# An antibody Fv against DnaJ homolog subfamily C member 17

Target, DnaJ homolog subfamily C member 17: MAVTKELLQMDLYGLLGIEEKAADKEVKKAYRQKALSCHPDKNPDNPRAAELFHQLSQALEVLTDAAARAAYDKVRKAKKQAAERTQKLDEKRKKVKLDLEARERQAQAQESEEEEESRSTRTLEQEVAEP

Starting Fv: VH: QVQLVQSGAEVKKPGASVKVSCKAFGYTFTDHDMHWVRQAPGQGLEWVGWIILFAGFTRYAQKFQGRVTMTRDTSISTAYMELSRLRSDDTAVYYCARENGYDGKDDLDYWGQGTMVTVSS VL: DIQMTQSPSSVSASVGDRVTIACQASQSIYNDLNWYQQRPGKAPQLLIYKASSLASGVPSRFSGSGSGTDFTLTINSLQPEDFATYYCQQSLSLPETFGGGTKLEIK

Structure prediction before any mutation:
Amino acid sequence: MAVTKELLQMDLYGLLGIEEKAADKEVKKAYRQKALSCHPDKNPDNPRAAELFHQLSQALEVLTDAAARAAYDKVRKAKKQAAERTQKLDEKRKKVKLDLEARERQAQAQESEEEEESRSTRTLEQEVAEP
Amino acid sequence: QVQLVQSGAEVKKPGASVKVSCKAFGYTFTDHDMHWVRQAPGQGLEWVGWIILFAGFTRYAQKFQGRVTMTRDTSISTAYMELSRLRSDDTAVYYCARENGYDGKDDLDYWGQGTMVTVSS
Amino acid sequence: DIQMTQSPSSVSASVGDRVTIACQASQSIYNDLNWYQQRPGKAPQLLIYKASSLASGVPSRFSGSGSGTDFTLTINSLQPEDFATYYCQQSLSLPETFGGGTKLEIK
């Protein structure tokens, strides 16, 4: 079975509430528990229940087929690694922002002390320093 | 008492189809998955496929993909296996077998009596 | 697919003998291994589940052991009704696969 691009965007393990190492029997058990609650017979005219039931069936199909599961897991690992790199970049950007805010607060305190000196235009230039 | 009763023996020509039924007694039919297993004369057991009876979800062994269809009618507690484009090497006894399901057990705890399907020209 | 290999393919034994049948999986199946007995002309019957647990009504002369890839069915003090074919089956992964069977014949 080929794994579609649409399926590769879904968190199939999260949908079933199981670990990435779950064996086929654990996948089957999780499917039964969740699919019973959204079965079309118990949820007539409910488009969200019908959609969930379809998604659960897709999860079962992929995760209990060795080749399909391997393909899915490969993409999932790559996505996780990419997300981790993005998070590290955002943390670096956040640190730069916090450092600039600390410098601005320090400049404001210096500006308050200069009230008695009169007119310090250099303090304003320090506050305009780029990030 | 749990019992699985299968339909009677069938004689078919190559290219035909056969549909075997398996009626369940003594338990809640949809609480258990159903497996189909065949045995050619003098040979071992061969897994054909499996169906989740409450959902209708199926998985088949690769060699039967495209030729086998497993269904059920929950109103009469009956599972079905249909095999199409029959060949002489499809001659076998076909069994339905209930998956346990209690406490995560997945053994096949009850079996039908078997249905002999003979394919001959 | 997980391959299940049984040995021997047949065994000749006498009433009262002890017989051991081996089953090997091509990869670890933990303890998800079941044993079935099939008497001539009959459907298979569950003997042992989860590698070592006796099914209801199965005599205590039957026992199972093993985990991972190597499993053993032991029959102590054979009775006439024990002359049958025995199959192991893994239930961890789809497709669920059977061993080739071991035919136990009267000597």
């Amino acid at each position: 079975m080929a794994v579609t691009k649409e399926l590769l965007q879904m968190d199939l393990y999260g949908l079933l509430g199981i670990e990435e190492k779950a064996a086929d029997k654990e996948v089957k058990k999780a499917y039964r528990q969740k699919a019973l609650s959204c079965h079309p017979d118990k949820n007539p005219d409910n488009p969200r229940a019908a959609e969930l039931f379809h998604q659960l069936s897709q999860a079962l199909e992929v995760l209990t087929d060795a080749a399909a599961r391997a393909a899915y897991d490969k993409v999932r690992k790559a996505k996780k690694q990419a997300a981790e790199r993005t998070q590290k970049l955002d943390e670096k950007r956040k640190k730069v922002k916090l450092d600039l805010e600390a410098r601005e607060r320090q400049a404001q305190a210096q500006e308050s002390e200069e009230e008695e000196e009169s007119r310090s235009t250099r303090t304003l230039e320090q506050e305009v320093a780029e990030p | 008492q749990v019992q699985l009763v299968q339909s009677g023996a069938e004689v078919k020509k190559p290219g035909a189809s056969v549909k075997v039924s398996c009626k369940a007694f003594g338990y809640t039919f949809t609480d258990h998955d159903m497996h189909w297993v065949r045995q050619a004369p003098g040979q071992g057991l061969e897994w054909v496929g499996w169906i989740i009876l409450f959902a209708g979800f199926t998985r088949y062994a690769q060699k039967f993909q495209g030729r086998v269809t497993m269904t059920r009618d929950t109103s009469i507690s009956t599972a079905y296996m249909e095999l199409s484009r029959l060949r002489s090497d499809d001659t076998a006894v076909y069994y339905c077998a209930r998956e346990n399901g209690y406490d995560g057990k997945d053994d096949l705890d009850y079996w039908g009596q078997g249905t002999m399907v003979t394919v001959s020209s | 697919d997980i391959q299940m290999t049984q040995s021997p393919s047949s065994v000749s034994a006498s009433v009262g003998d002890r017989v051991t049948i081996a089953c090997q999986a091509s990869q670890s199946i933990y303890n998800d291994l079941n044993w079935y007995q099939q008497r001539p002309g009959k459907a298979p019957q569950l003997l042992i589940y989860k590698a070592s647990s006796l099914a209801s009504g199965v005599p205590s002369r039957f026992s199972g052991s093993g985990s991972g890839t190597d499993f053993t069915l032991t029959i102590n003090s054979l009775q006439p009704e024990d002359f049958a074919t025995y199959y192991c089956q893994q239930s961890l992964s789809l497709p669920e696969t059977f061993g080739g069977g071991t035919k136990l014949e009267i000597k």

The site was largely helical. Target Lys25, Lys28 and Arg32 presented positive charges to acidic residues of the antibody, while target Tyr31, Ala35, Leu36 and Leu60 offered nonpolar surface to the heavy-chain loop CDR-H2. The light-chain loop CDR-L3 ran alongside target Ala23 and Asp24. Residues are numbered sequentially along each chain, without an antibody numbering scheme.

All structures and binding effects described here were predicted by a model, and none was measured.

## CDR-L3 beside target Asp24

The first design changed light-chain Ser93 to Asn. The serine had rested against target Asp24. Computed binding went up sharply, and this design became the current lead. The asparagine kept the contact and added a hydrogen bond to the backbone of Asp24, while heavy-chain Arg59 settled against target Asp65. The longer amide side chain probably reached a backbone partner that the short hydroxyl could not. Asn93 was carried forward.

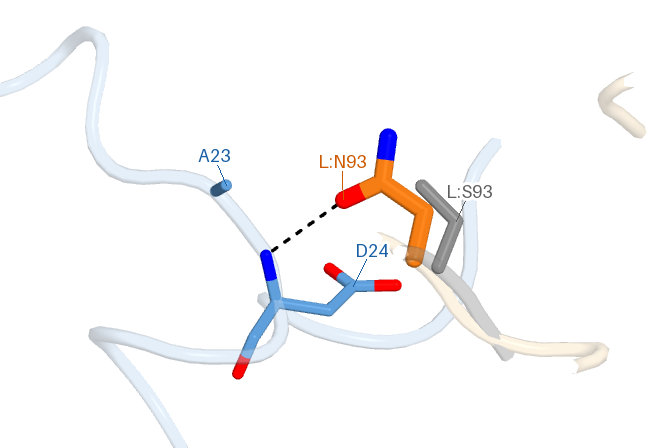
Light-chain Ser93 to Asn beside target Ala23 and Asp24, with the old side chain in gray, the new one in orange and target residues in blue. In every panel, a dashed line is a polar contact in that particular model; the description keeps to bonds found in a majority of the models.

Next, light-chain Leu94 was changed to His. In the current lead, the leucine made a backbone hydrogen bond to target Asp24 and lay against target Thr64. The design came out far behind in the prediction. The model could not place it reliably on the target, so its contacts were unknown. Since histidine has the same backbone groups, the likely cause was the side chain, a polar, rigid ring in a space that had accommodated a branched aliphatic group.

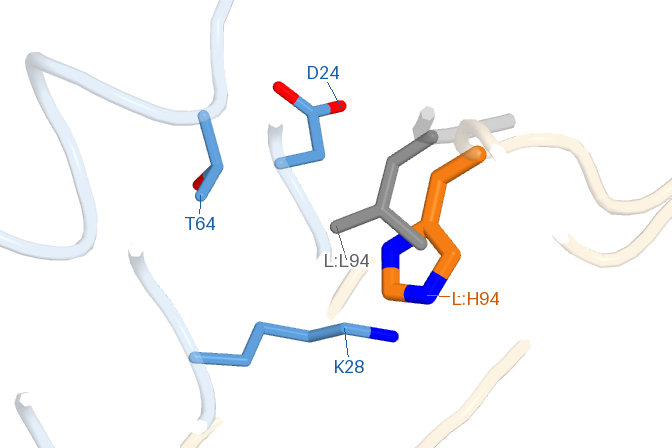
Light-chain Leu94 to His, with target Asp24, Lys28 and Thr64.

## The heavy chain around target Tyr31 and Arg32

Heavy-chain Phe54, in CDR-H2, was changed to Ser. Its ring had spread across target Arg32, Ala35, Leu36 and His39, and its backbone had formed a hydrogen bond to His39. Predicted binding was greatly reduced, and no dependable arrangement of the complex emerged. Serine was presumably too small and polar to cover this stretch of helix.

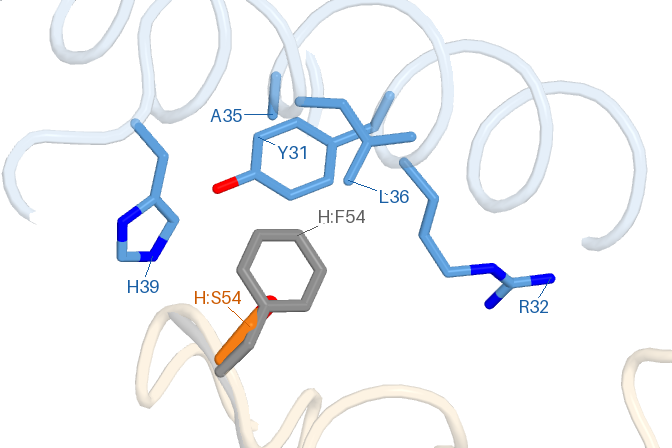
Heavy-chain Phe54 to Ser, with target Tyr31, Arg32, Ala35, Leu36 and His39.

In CDR-H1, heavy-chain His32 was changed to Ile. The histidine had only grazed target Arg32. Predicted binding was essentially unchanged, and the current lead was kept. The isoleucine made no persistent contact with the target, which suggested that neither side chain contributed much to recognition.

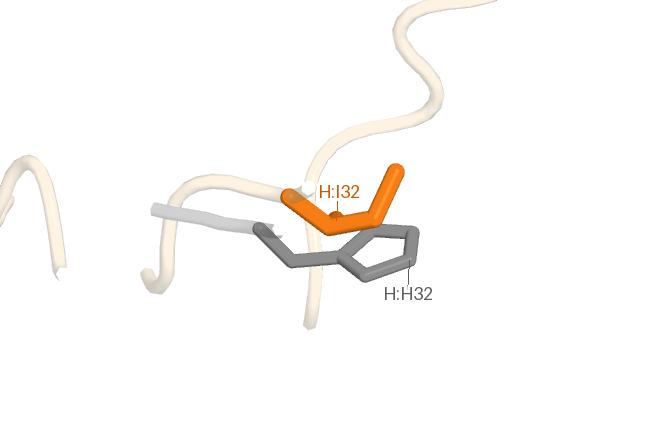
Heavy-chain His32 to Ile, with no target residue near enough to be drawn.

Another design changed heavy-chain Ile52 to Phe, at a CDR-H2 position that leaned on target Tyr31. By the model, it was far less likely to bind, and its position on the target was uncertain. Both side chains are hydrophobic, so shape was the more plausible explanation: the larger, flat ring may not have fitted the space beside the tyrosine.

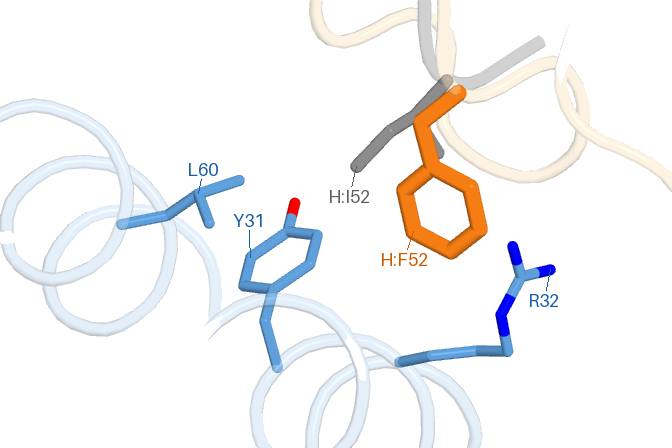
Heavy-chain Ile52 to Phe, with target Tyr31, Arg32 and Leu60.

## CDR-H2 across the target helices

Heavy-chain Phe57, which lay against target Leu60 and Glu61, was changed to Met. Computed binding went down. The methionine still touched both residues and also reached target Ser57. Elsewhere, heavy-chain Thr30 gained a backbone hydrogen bond to target Arg32, and heavy-chain Phe54 met target Tyr31. These added contacts did not explain the decline. One possibility was that a flexible chain filled the space less snugly than a rigid ring.

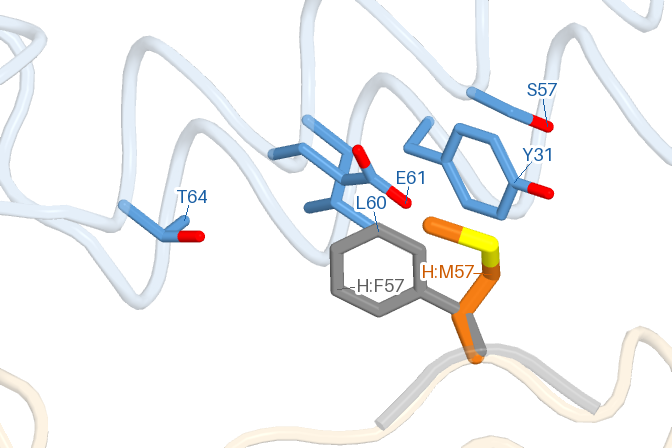
Heavy-chain Phe57 to Met, with target Tyr31, Ser57, Leu60, Glu61 and Thr64.

The following design changed heavy-chain Phe54 to Gln, replacing the ring that covered target Arg32, Ala35, Leu36 and His39. The change was predicted to impair binding severely, and the model found no convincing bound structure. Glutamine has more reach than serine, but its polar amide was probably a poor partner for the target's alanine and leucine.

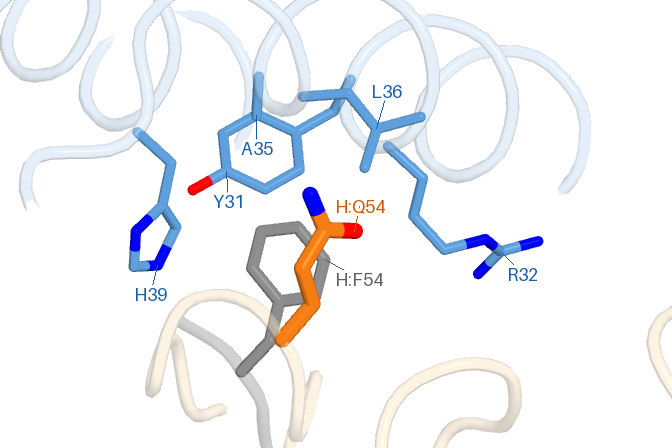
Heavy-chain Phe54 to Gln, beside target Tyr31, Arg32, Ala35, Leu36 and His39.

Heavy-chain Arg59 was then changed to Asp. In the current lead, the arginine donated a hydrogen bond to the backbone of target Thr64 and lay along target Asp65, forming a salt bridge with it. Computed binding fell steeply, leaving no trustworthy structure to inspect. Aspartate could supply neither polar interaction, and its negative charge was likely to be unwelcome near target Glu61 and Asp65.

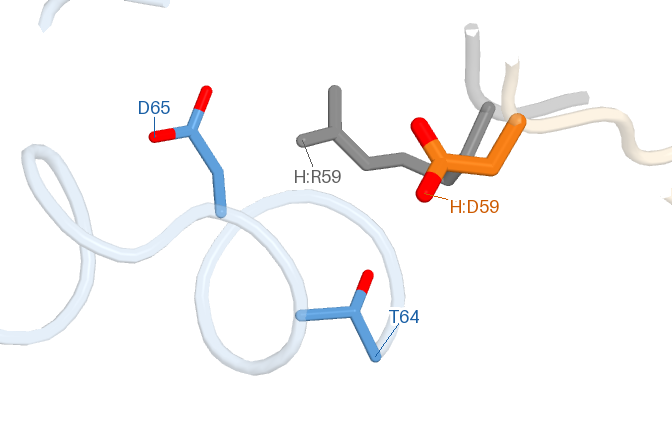
Heavy-chain Arg59 to Asp, with target Thr64 and Asp65.

A separate design changed heavy-chain Arg59 to Phe, putting an uncharged ring in place of the partner of target Thr64 and Asp65. It finished far behind the current lead in the prediction, and its placement was unresolved. Charge repulsion alone therefore could not account for both results at this position. More probably, the arginine's own positive charge, reach and hydrogen bonding were needed.

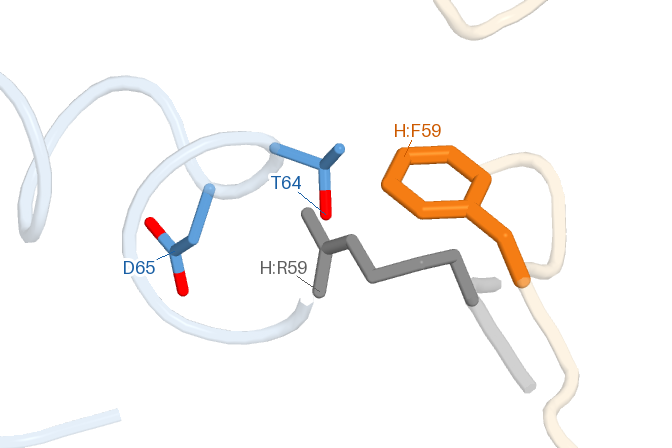
Heavy-chain Arg59 to Phe, with target Thr64 and Asp65.

Heavy-chain Phe54 was next changed to His, presenting a different ring to target Arg32, Ala35, Leu36 and His39. The model rated this design much less likely to bind and did not settle on a binding geometry. An aromatic ring as such was apparently insufficient, perhaps because imidazole is smaller and considerably more polar than phenyl.

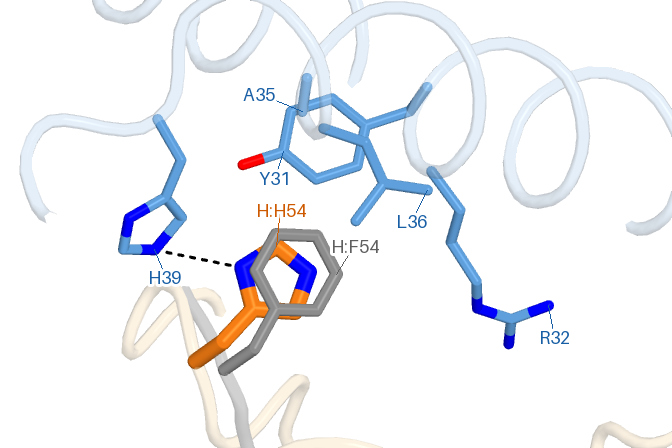
Heavy-chain Phe54 to His, with target Tyr31, Arg32, Ala35, Leu36 and His39.

The change of heavy-chain Phe54 to Met addressed the same surface, from target Arg32 to His39. Predicted binding was reduced, though less than with Ser, Gln or His. The methionine kept contact with target Leu36 and His39, including the backbone hydrogen bond, but no longer covered Arg32 or Ala35. Heavy-chain Arg59 also lost its close packing with target Asp65. Together, these substitutions suggested that hydrophobicity preserved part of the interaction, while the breadth of the phenyl ring supplied the rest.

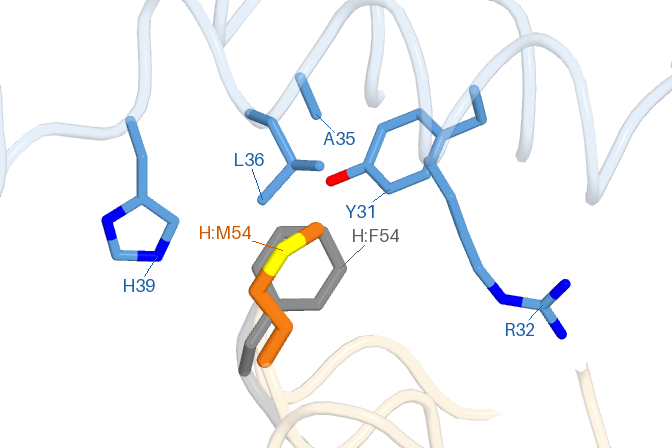
Heavy-chain Phe54 to Met, beside target Tyr31, Arg32, Ala35, Leu36 and His39.

## The surface from target Leu60 to Thr64

Light-chain Leu94 was changed to Ala. The leucine had touched target Thr64 and bonded through its backbone to target Asp24. Computed binding dropped by a large margin. The alanine retained the hydrogen bond but lost the Thr64 contact, and the surrounding polar network shifted. Light-chain Glu96 lost its salt bridge to target Lys28, heavy-chain Asp33 came against that lysine and paired with it, and heavy-chain Thr30 gained a backbone hydrogen bond to target Arg32. Taken with the histidine result, this implied that leucine's nonpolar bulk helped seat CDR-L3 on the target.

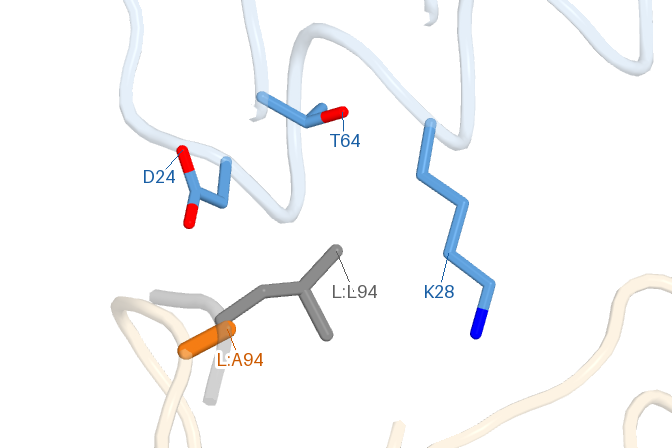
Light-chain Leu94 to Ala, with target Asp24, Lys28 and Thr64.

Heavy-chain Phe57, the ring against target Leu60 and Glu61, was changed to Trp. This was predicted to impair binding greatly, and the complex could not be modelled with confidence. The indole may have been too large for the space. With methionine also behind, the position appeared to prefer phenylalanine's particular size and shape.

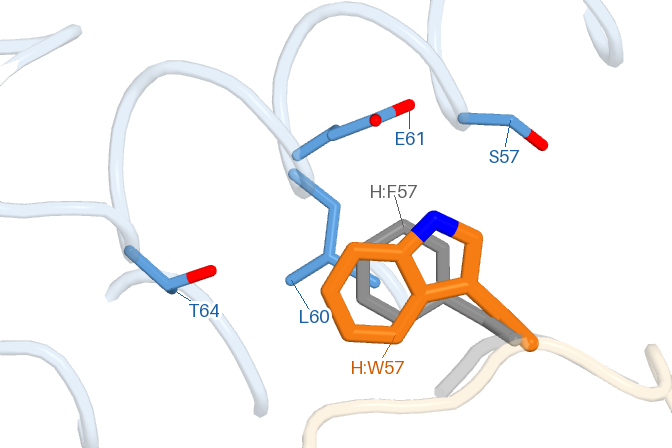
Heavy-chain Phe57 to Trp, with target Ser57, Leu60, Glu61 and Thr64.

## The basic patch of target Lys25, Lys28 and Arg32

In CDR-H1, heavy-chain Asp33 was changed to Gln. The aspartate had formed a salt bridge with target Arg32. The design came out far behind in the prediction, with no reliable bound arrangement. A neutral amide can form hydrogen bonds but not an ion pair, so loss of the charge was the likely cause, although the extra length may also have mattered.

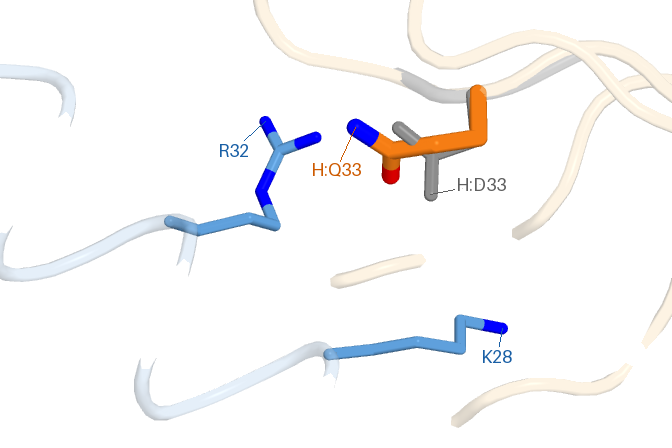
Heavy-chain Asp33 to Gln, laid onto the pose of the current lead, with target Lys28 and Arg32.

In CDR-L3, light-chain Ser91 was changed to Asp. The serine had made only glancing contact with target Lys25. Predicted binding was improved, and this design became the current lead. The aspartate formed a salt bridge with Lys25, while heavy-chain Asp106 moved its own salt bridge from target Lys25 to target Lys28. The added carboxylate probably complemented the basic patch more fully, both directly and by freeing a neighbour to serve the other lysine.

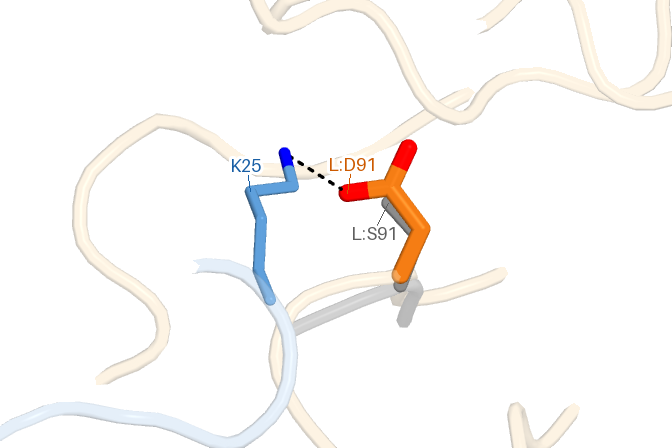
Light-chain Ser91 to Asp, with target Lys25.

## The assembled interface

The best design overall combined light-chain Ser93 to Asn with light-chain Ser91 to Asp and kept the starting heavy chain. It came out far ahead of the starting Fv in the prediction, and its interface was modelled with moderate confidence.

Final Fv: VH: QVQLVQSGAEVKKPGASVKVSCKAFGYTFTDHDMHWVRQAPGQGLEWVGWIILFAGFTRYAQKFQGRVTMTRDTSISTAYMELSRLRSDDTAVYYCARENGYDGKDDLDYWGQGTMVTVSS VL: DIQMTQSPSSVSASVGDRVTIACQASQSIYNDLNWYQQRPGKAPQLLIYKASSLASGVPSRFSGSGSGTDFTLTINSLQPEDFATYYCQQDLNLPETFGGGTKLEIK

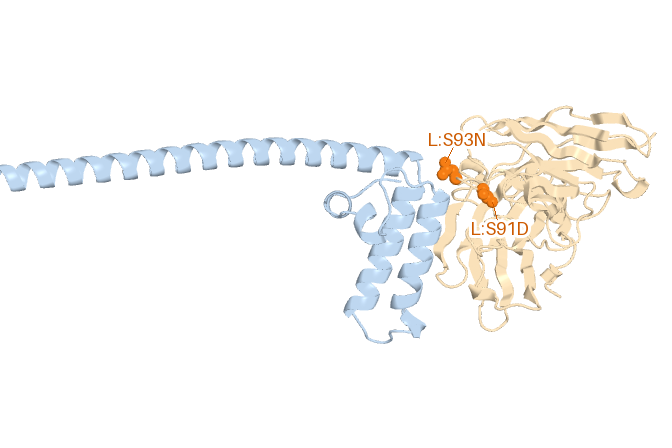
The whole final complex, with the target in pale blue, the binder in pale orange and the side chains that differ from the start as orange spheres.

The predictions favored a binder that answered the target's basic patch with carboxylates: light-chain Asp32 and Asp91 for target Lys25, heavy-chain Glu99 and Asp106 with light-chain Glu96 for target Lys28, and heavy-chain Asp33 for target Arg32. Of these, only light-chain position 91 and heavy-chain position 33 were varied directly. Near target Asp65 the polarity was reversed, and a long, positive hydrogen-bond donor, heavy-chain Arg59, was preferred. At light-chain position 93, the model favored an amide able to reach the backbone of target Asp24.

The nonpolar contacts called for closely fitted shapes: phenyl rings at heavy-chain positions 54 and 57, and branched aliphatic side chains at heavy-chain Ile52 and light-chain Leu94. Heavy-chain position 32, at the margin, tolerated isoleucine. By the model, the changes to avoid were polar residues at heavy-chain 54, methionine in place of either phenyl ring, larger aromatics at heavy-chain 52 or 57, a small or polar side chain at light-chain 94, and loss of the complementary charge at heavy-chain 33 or 59.